# A minibinder on the strands of a Levilactobacillus protein

Let's begin with the surface our binder covers: a stretch of beta strands, rich in aromatic and other hydrophobic side chains, with threonines and charged residues in the adjoining loops. It belongs to a Tat pathway signal sequence domain protein from Levilactobacillus.

Here is the target: MTNGKGENLMDLRKVGLTCATGLTLGLAMVFTPAPAQAAKTLPGMAYTHTTPAKARGTWYTHTVVVGGYYKTVVKPHAVTWYYKAKHAGKWQKERQLKNQYLYVYRYNLKMTTTTLHMFGFYGANQKKGNFHFLSTRSIKGKSVRVMVDDNGSVNYHAWKNVK

And here is our 85-residue starting minibinder: MEDDKELKIFKELVEAIKEALNSKNLDAVEILLRALKYYRKQVKDKKKKKKMEKIRKKLIEVIKKKYKNGGISKEDYEEFIKILK

Predicted complex (target, then binder):
Amino acid sequence: MTNGKGENLMDLRKVGLTCATGLTLGLAMVFTPAPAQAAKTLPGMAYTHTTPAKARGTWYTHTVVVGGYYKTVVKPHAVTWYYKAKHAGKWQKERQLKNQYLYVYRYNLKMTTTTLHMFGFYGANQKKGNFHFLSTRSIKGKSVRVMVDDNGSVNYHAWKNVK
Amino acid sequence: MEDDKELKIFKELVEAIKEALNSKNLDAVEILLRALKYYRKQVKDKKKKKKMEKIRKKLIEVIKKKYKNGGISKEDYEEFIKILK
């Protein structure tokens, strides 16, 4: 216990500013991310804190469940998910994983004609990740890059391709 | 040389799925099955679709055998078959 009177809490105050609920009462835990058992390691697969270069950028999809949309922003050390309800005009940040709190699982399956880039994004203590793979789809005769989610949703870089 | 790129990708995915099943890497099985479904849906040639359908049915039997032998749970079996159909 080495906390001075507020001087050790720089990151805690920034976190408190972004969290308007009473759940900020867990200040010591927010201040120290303590994965009880370190990040989960999936059997037979390694993880890193860096996203695949080919997965980076902004992706859009129509969700198959509720008629809304997801936007996924993939940066080298961060992934942010946004949701927009069908009738809403504004994206709402739903979740973000950054730096040491982002665990990236990758598997590249080399095939004769291509490499299938598969990857998953995990938070600490998460048993299941959000698995994805990269592919292409022909739209009006043009080859368009896509990211396919584990629920079957297809994500596009260009919003105009979202159905 | 009738095995063009699409059919070859499909066959290689099936082999990767069998290997993942044997190593009990069930998360890999799930995502590979979704990739297989995606590539199957992209094919429009009826001759290729027929070949893929035969292979898909064989893969269903492989998964069923793993389930009957206790190699995967009922919940995983049902999910894998749902994706594959």
């Amino acid at each position: 216990m080495t906390n001075g009177k507020g001087e050790n809490l720089m990151d805690l105050r920034k976190v408190g500013l972004t969290c308007a609920t009473g759940l900020t009462l867990g200040l010591a835990m927010v201040f120290t991310p303590a994965p009880a058992q370190a990040a989960k390691t999936l059997p037979g697969m390694a993880y890193t804190h860096t996203t695949p270069a080919k997965a980076r950028g902004t992706w859009y999809t129509h969700t198959v469940v509720v008629g809304g949309y997801y936007k996924t922003v993939v940066k080298p050390h961060a992934v942010t998910w946004y949701y927009k309800a069908k009738h809403a005009g504004k994206w709402q940040k739903e979740r973000q994983l950054k730096n040491q709190y982002l665990y990236v699982y990758r598997y590249n399956l080399k095939m004769t004609t291509t490499t299938l880039h598969m990857f998953g994004f995990y938070g600490a203590n998460q048993k299941k990740g959000n698995f994805h793979f990269l592919s292409t789809r022909s739209i009006k005769g043009k080859s368009v890059r896509v990211m396919v989610d584990d629920n079957g949703s297809v994500n596009y870089h260009a919003w105009k391709n979202v159905k | 040389m009738e095995d063009d790129k699409e059919l070859k990708i499909f066959k290689e995915l099936v082999e990767a799925i069998k290997e993942a099943l044997n190593s009990k890497n069930l998360d890999a099985v799930e995502i590979l099955l979704r990739a297989l479904k995606y590539y199957r849906k992209q094919v429009k040639d009826k001759k290729k679709k027929k070949k893929m359908e035969k292979i898909r049915k064989k893969l269903i039997e492989v998964i069923k055998k793993k389930y009957k032998n206790g190699g995967i749970s009922k919940e995983d079996y049902e999910e894998f078959i749902k994706i594959l159909k």

Every structure and outcome we discuss is a model's prediction, and none comes from an experiment.

At the start, binder helix 1 lies along target residues L109 to T114, while helix 2 covers target M118, F131 and F133. In each round, a script makes changes to the best design so far, which we'll call the parent sequence.

## The two contact helices

Round 1 changes the binder's E to H at position 30, Y to D at 38 and Q to L at 42. Computed against the parent sequence, the outcome is strongly negative for binding. Beforehand, binder E30 forms a salt bridge with target K128, and binder Q42 grazes target R137. Binder Y38 rests on target F133, S135 and V148 and hydrogen-bonds to the T136 backbone. The variant cannot be placed reliably. Aspartate plausibly suits that largely hydrophobic patch poorly, but we cannot separate the three changes.

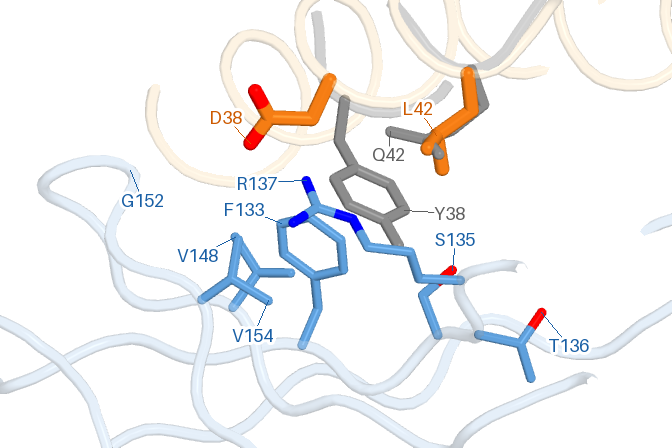
Y to D at 38 and Q to L at 42, overlaid on the parent pose near target F133, R137 and V148, with old side chains gray, new ones orange and target residues blue. In every panel, a dashed line is a polar contact in that particular model; some don't hold up in repeat predictions, and the text doesn't count them.

Round 2 changes K to A at position 8, A to R at 16 and Y to W at 38. With this variant, binding is expected to stay about level with the parent sequence, which we keep. Position 8 lets go of target T112, and position 16 trades packing against target L109 for a hydrogen bond to the K110 backbone. Tryptophan covers the same patch as tyrosine but loses the bond to target T136, and the binder shifts. Gains and losses may be cancelling.

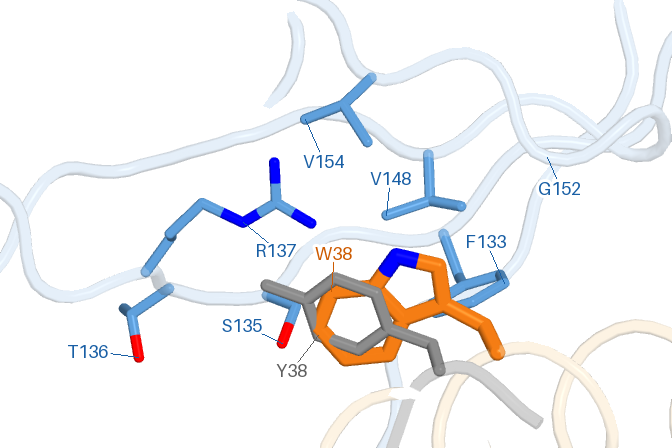
Y to W at position 38, beside target F133, S135 and V148.

Round 3 builds K to N at position 5, I to M at 31 and R to T at 34 into the parent sequence. The variant is the stronger predicted binder, and we carry all three forward. Binder N5 still touches target T113, and binder M31 keeps target M118 and F131 while losing H132. Binder T34 retains the bond to target D150's backbone and exchanges contact with N151 for F133. Flexible methionine and compact threonine may fit this aromatic surface better, though neither is tested alone.

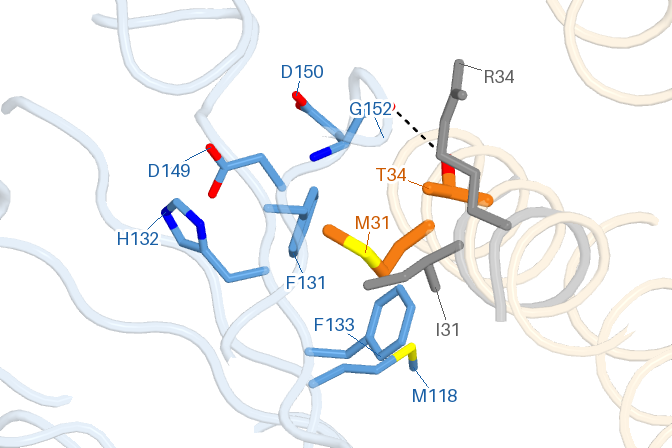
I to M at 31 and R to T at 34, with target M118, F131, F133 and D150.

## Around target M111 and T112, and across to helix 2

Round 4 changes I to F at position 9, L to V at 13 and Y to G at 39. Predicted affinity, with the parent sequence as reference, decreases sharply. Positions 9 and 13 both still touch target M111, while position 39 loses its faint contact with target S135. The binder shifts, and its Y38 loses target S135 and the bond to T136. Glycine and valine both favor helices less than the residues they replace, so a less stable scaffold is one possible explanation.

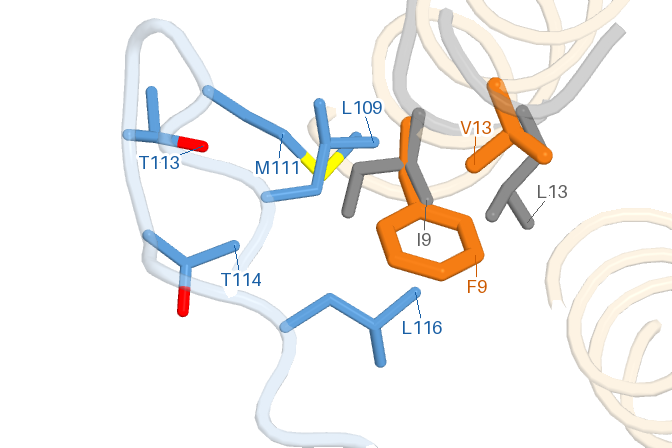
I to F at 9 and L to V at 13, around target M111 and L116.

Round 5 changes E to K at position 12, A to L at 16 and E to A at 30. Modelled engagement of the target is greatly reduced relative to the parent sequence. In the parent, binder E12 lies against target M111 and hydrogen-bonds to both the backbone and side chain of T112. Binder A16 touches target L109, and binder E30 only brushes target K128. No dependable pose emerges afterward. Lysine cannot accept hydrogen bonds as glutamate does, which makes it a suspect.

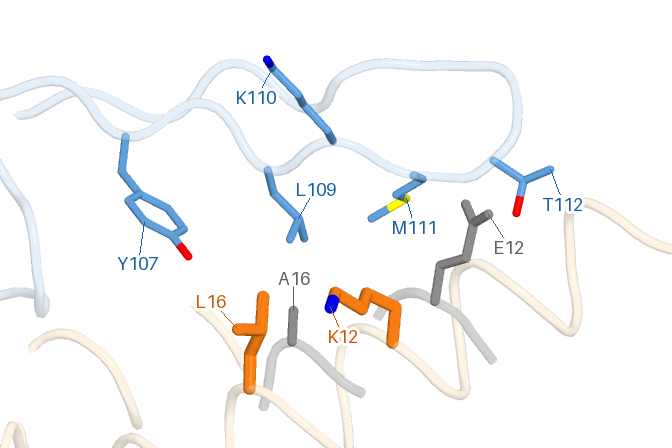
E to K at 12 and A to L at 16, near target L109, M111 and T112.

Round 6 changes E to G at position 12, E to D at 30 and A to L at 35. Against the parent sequence, the computed outcome is strongly negative for binding, and the pose is uncertain. Glycine removes the side chain that holds target T112. Leucine may also crowd the spot where binder A35 meets target F133.

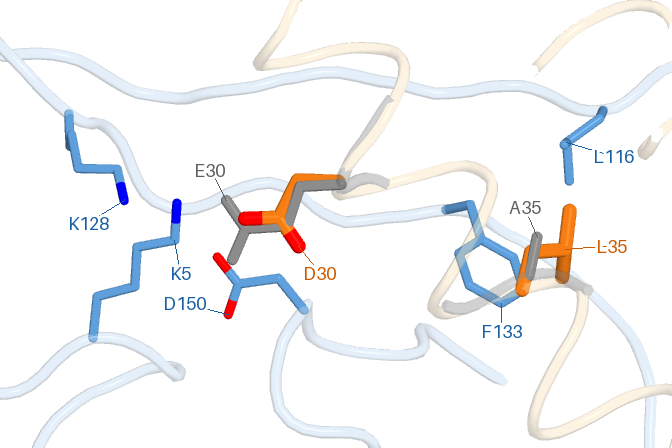
A to L at 35 and E to D at 30, overlaid on the parent pose near target L116, K128 and F133.

Round 7 changes E to Q at position 12 and M to F at 31. Binding is expected to fall far below that of the parent sequence, and again we have no trustworthy new contacts. Glutamine keeps glutamate's length without its charge, which could weaken the bonds to target T112. Equally, a rigid ring may not fit where methionine lies on target M118 and F131.

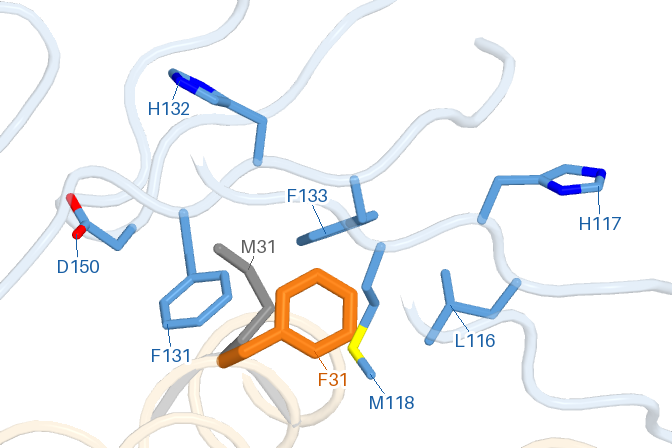
M to F at position 31, overlaid on the parent pose beside target M118, F131 and F133.

## Helix 2 and the surface around target F131 and D150

Round 8 builds E to Y at position 30 and K to R at 37 into the parent sequence. This variant is predicted to be the stronger binder, so both changes stay. Where glutamate only skimmed target K128, tyrosine lies against both K128 and F131. Where lysine had no lasting contact, arginine hydrogen-bonds to target D150's backbone. Elsewhere, binder N25, D27 and A28 pick up target Y105, Y122 and Y107, respectively, although binder Y38 loses target S135 and T136. Either change could supply the benefit.

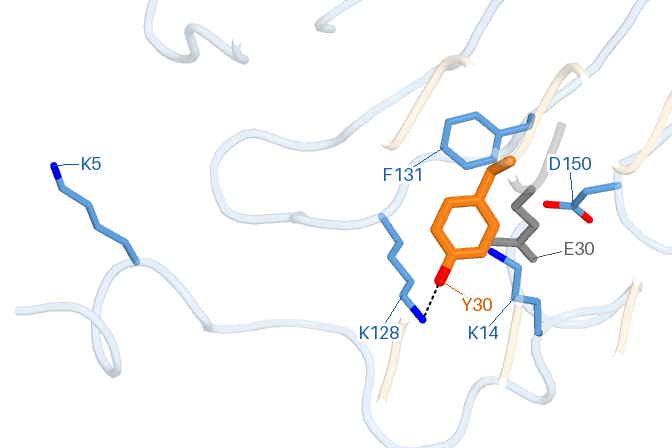
E to Y at position 30, with target K128, F131 and D150.

Round 9 changes E to N at position 12, T to Y at 34 and Y to I at 38. Predicted affinity drops steeply from that of the parent sequence. Beforehand, binder T34 touches target F133 and D150, and binder Y38 covers target F133 and V148. The variant has no reliable placement. Asparagine may be too short to hold target T112, and isoleucine may cover less than the ring it replaces.

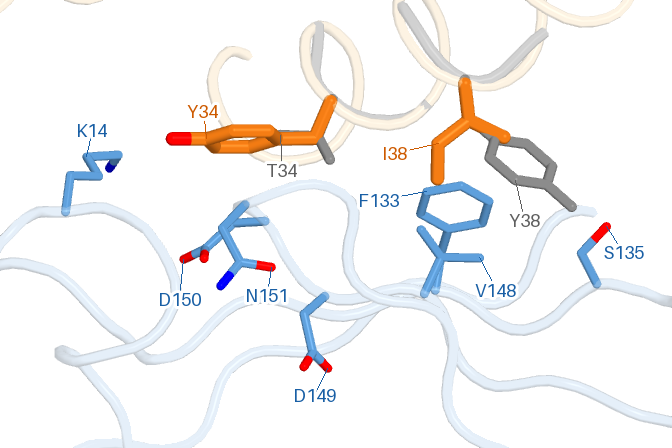
Y to I at 38 and T to Y at 34, overlaid on the parent pose near target F133, V148 and D150.

Round 10 changes N to L at position 25, L to E at 32 and A to I at 35. Computed engagement is much reduced relative to the parent sequence. Position 25, in a binder loop, loses its hydrogen bond to target Y105. Position 32 trades packing against target Y107 and M118 for a hydrogen bond to Y107 and contact with L109. Isoleucine reaches target L116 and M118 as well as F133, and the binder shifts. Placing a charge among hydrophobic residues may cost more than the new contacts return.

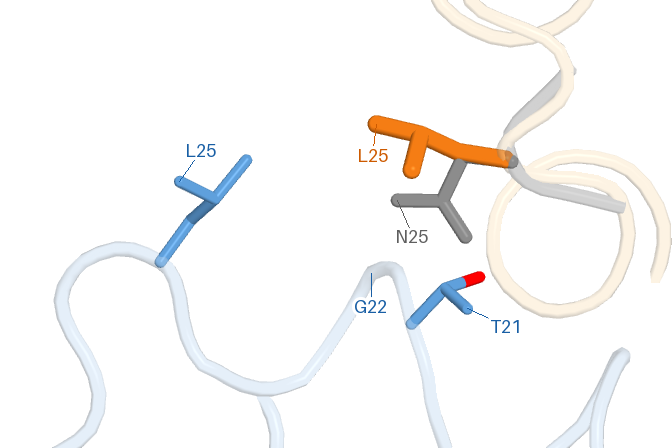
N to L at position 25, with the parent binder overlaid on the new pose near target T21, G22 and L25.

Round 11 makes one change, R to F at position 37. Compared with the parent sequence, it is computed to be strongly negative for binding. The bond to target D150's backbone disappears, and phenylalanine finds no stable partner. The binder moves, also losing its N5 contact with target T113 and its D27 contact with target F131. We can infer that a long hydrogen-bond donor here helps hold the pose.

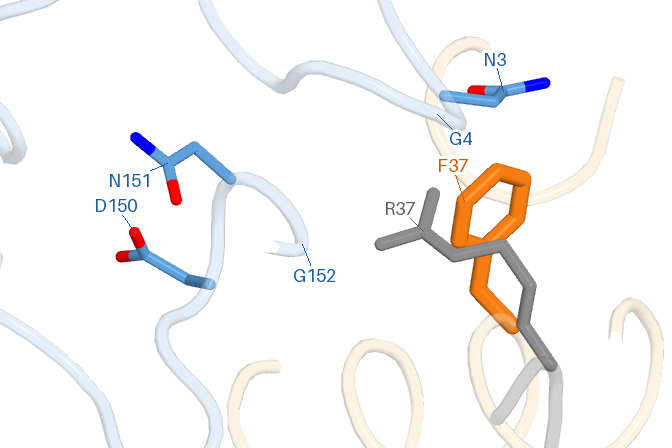
R to F at position 37, near target D150, N151 and G152.

Round 12 changes only T to Y at position 34. Binding is expected to increase relative to the parent sequence, and we carry the tyrosine forward. It keeps contact with target D150 and trades F133 for F131, so packing between aromatic rings may explain the gain. Notice that this change was also in round 9, where its companions now look like the likelier cause of the loss.

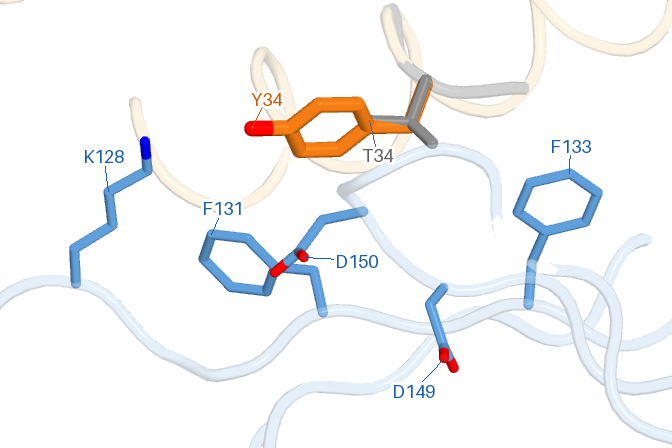
T to Y at position 34, among target K128, F131, F133 and D150.

## From target K128 to the strand carrying M118

Round 13 builds E to D at position 79, on helix 4, into the parent sequence. The variant is predicted to be neither appreciably stronger nor weaker, so glutamate stays. Aspartate turns a glancing contact with target K128 into a salt bridge. Such a pair may add little when water competes for both charges.

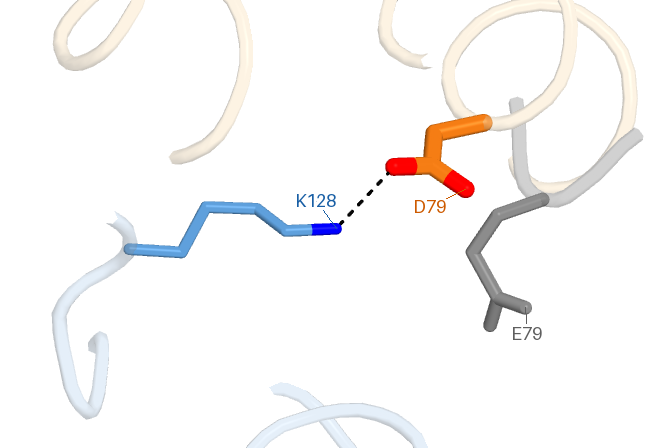
E to D at position 79, beside target K128.

Round 14 changes A to I at position 35. Predicted affinity, taking the parent sequence as reference, decreases. Alanine touches target F133, and isoleucine adds L116 and M118, while binder D27 loses target F131. The branched side chain touches more, but it may keep the helix from seating closely.

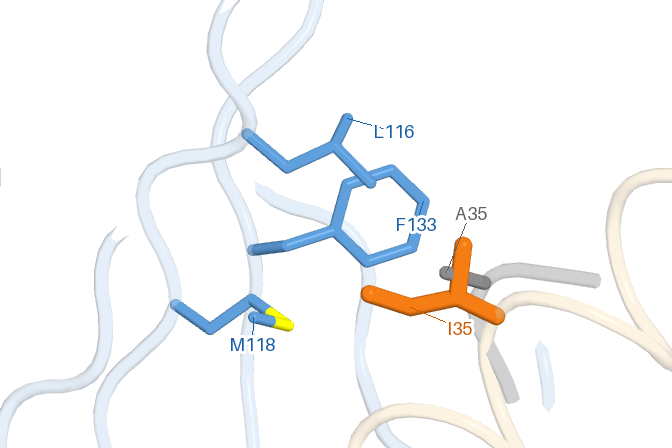
A to I at position 35, facing target L116, M118 and F133.

Round 15 changes I to F at position 9, E to R at 19 and L to T at 32. Modelled engagement improves over the parent sequence, and all three are kept. Position 9 stays on target M111, and position 19, previously without a steady partner, just reaches target L109. Threonine only skims target Y107, L109 and M118, where leucine lay against Y107 and M118. Meanwhile, binder Y39 gains target F133. These contacts don't clearly explain the improvement, but they are compatible with phenylalanine at 9, which suggests that it was not the main problem in round 4.

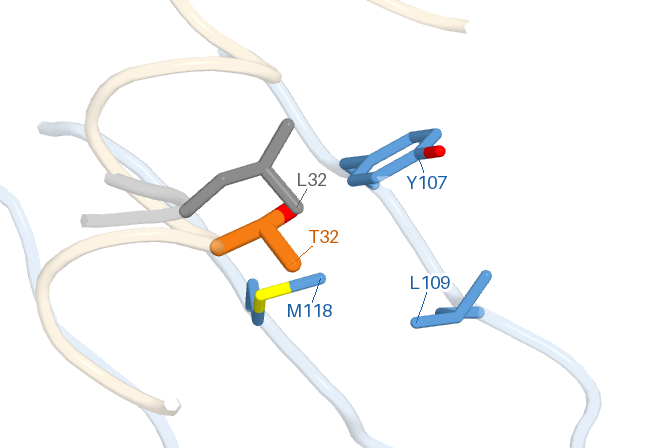
L to T at position 32, near target Y107, L109 and M118.

## The whole interface

That variant is our overall best, with a confidently modelled interface and far better predicted binding than the start.

Here is its sequence: MEDDNELKFFKELVEAIKRALNSKNLDAVYMTLYALRYYRKQVKDKKKKKKMEKIRKKLIEVIKKKYKNGGISKEDYEEFIKILK

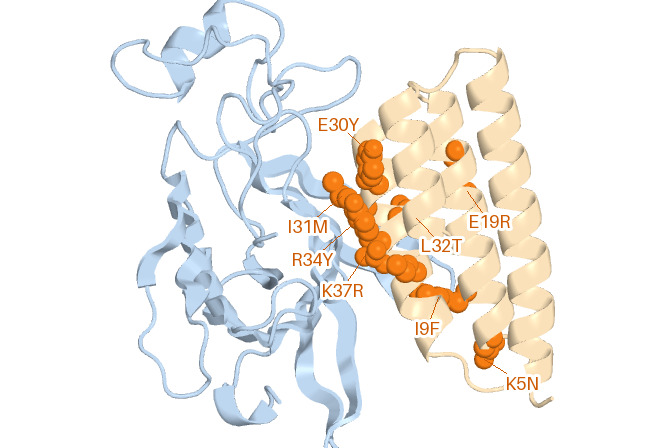
The final complex, with the target pale blue, the binder pale orange and side chains that differ from the start as orange spheres.

So what does this target want? On helix 1, the predictions favor hydrophobic residues at 9 and 13 against target M111, and glutamate at 12 bonding to target T112. Every variant lacking that glutamate fares far worse, although each carries other changes too.

On helix 2, the clearest preferences come from single changes: tyrosine over threonine at 34, against target F131 and D150; small alanine over isoleucine at 35, against target F133; and arginine over phenylalanine at 37, bonding to target D150's backbone. With less certainty, the predictions favor binder Y30 and M31 around target F131, an aromatic ring at 38, tyrosine at 39, and polar N25 and D27 facing the target's tyrosines.

They argue against bulk at 35 and losing the donor at 37 and, more tentatively, against acidic side chains at 32 or 38 and glycine within the contact helices.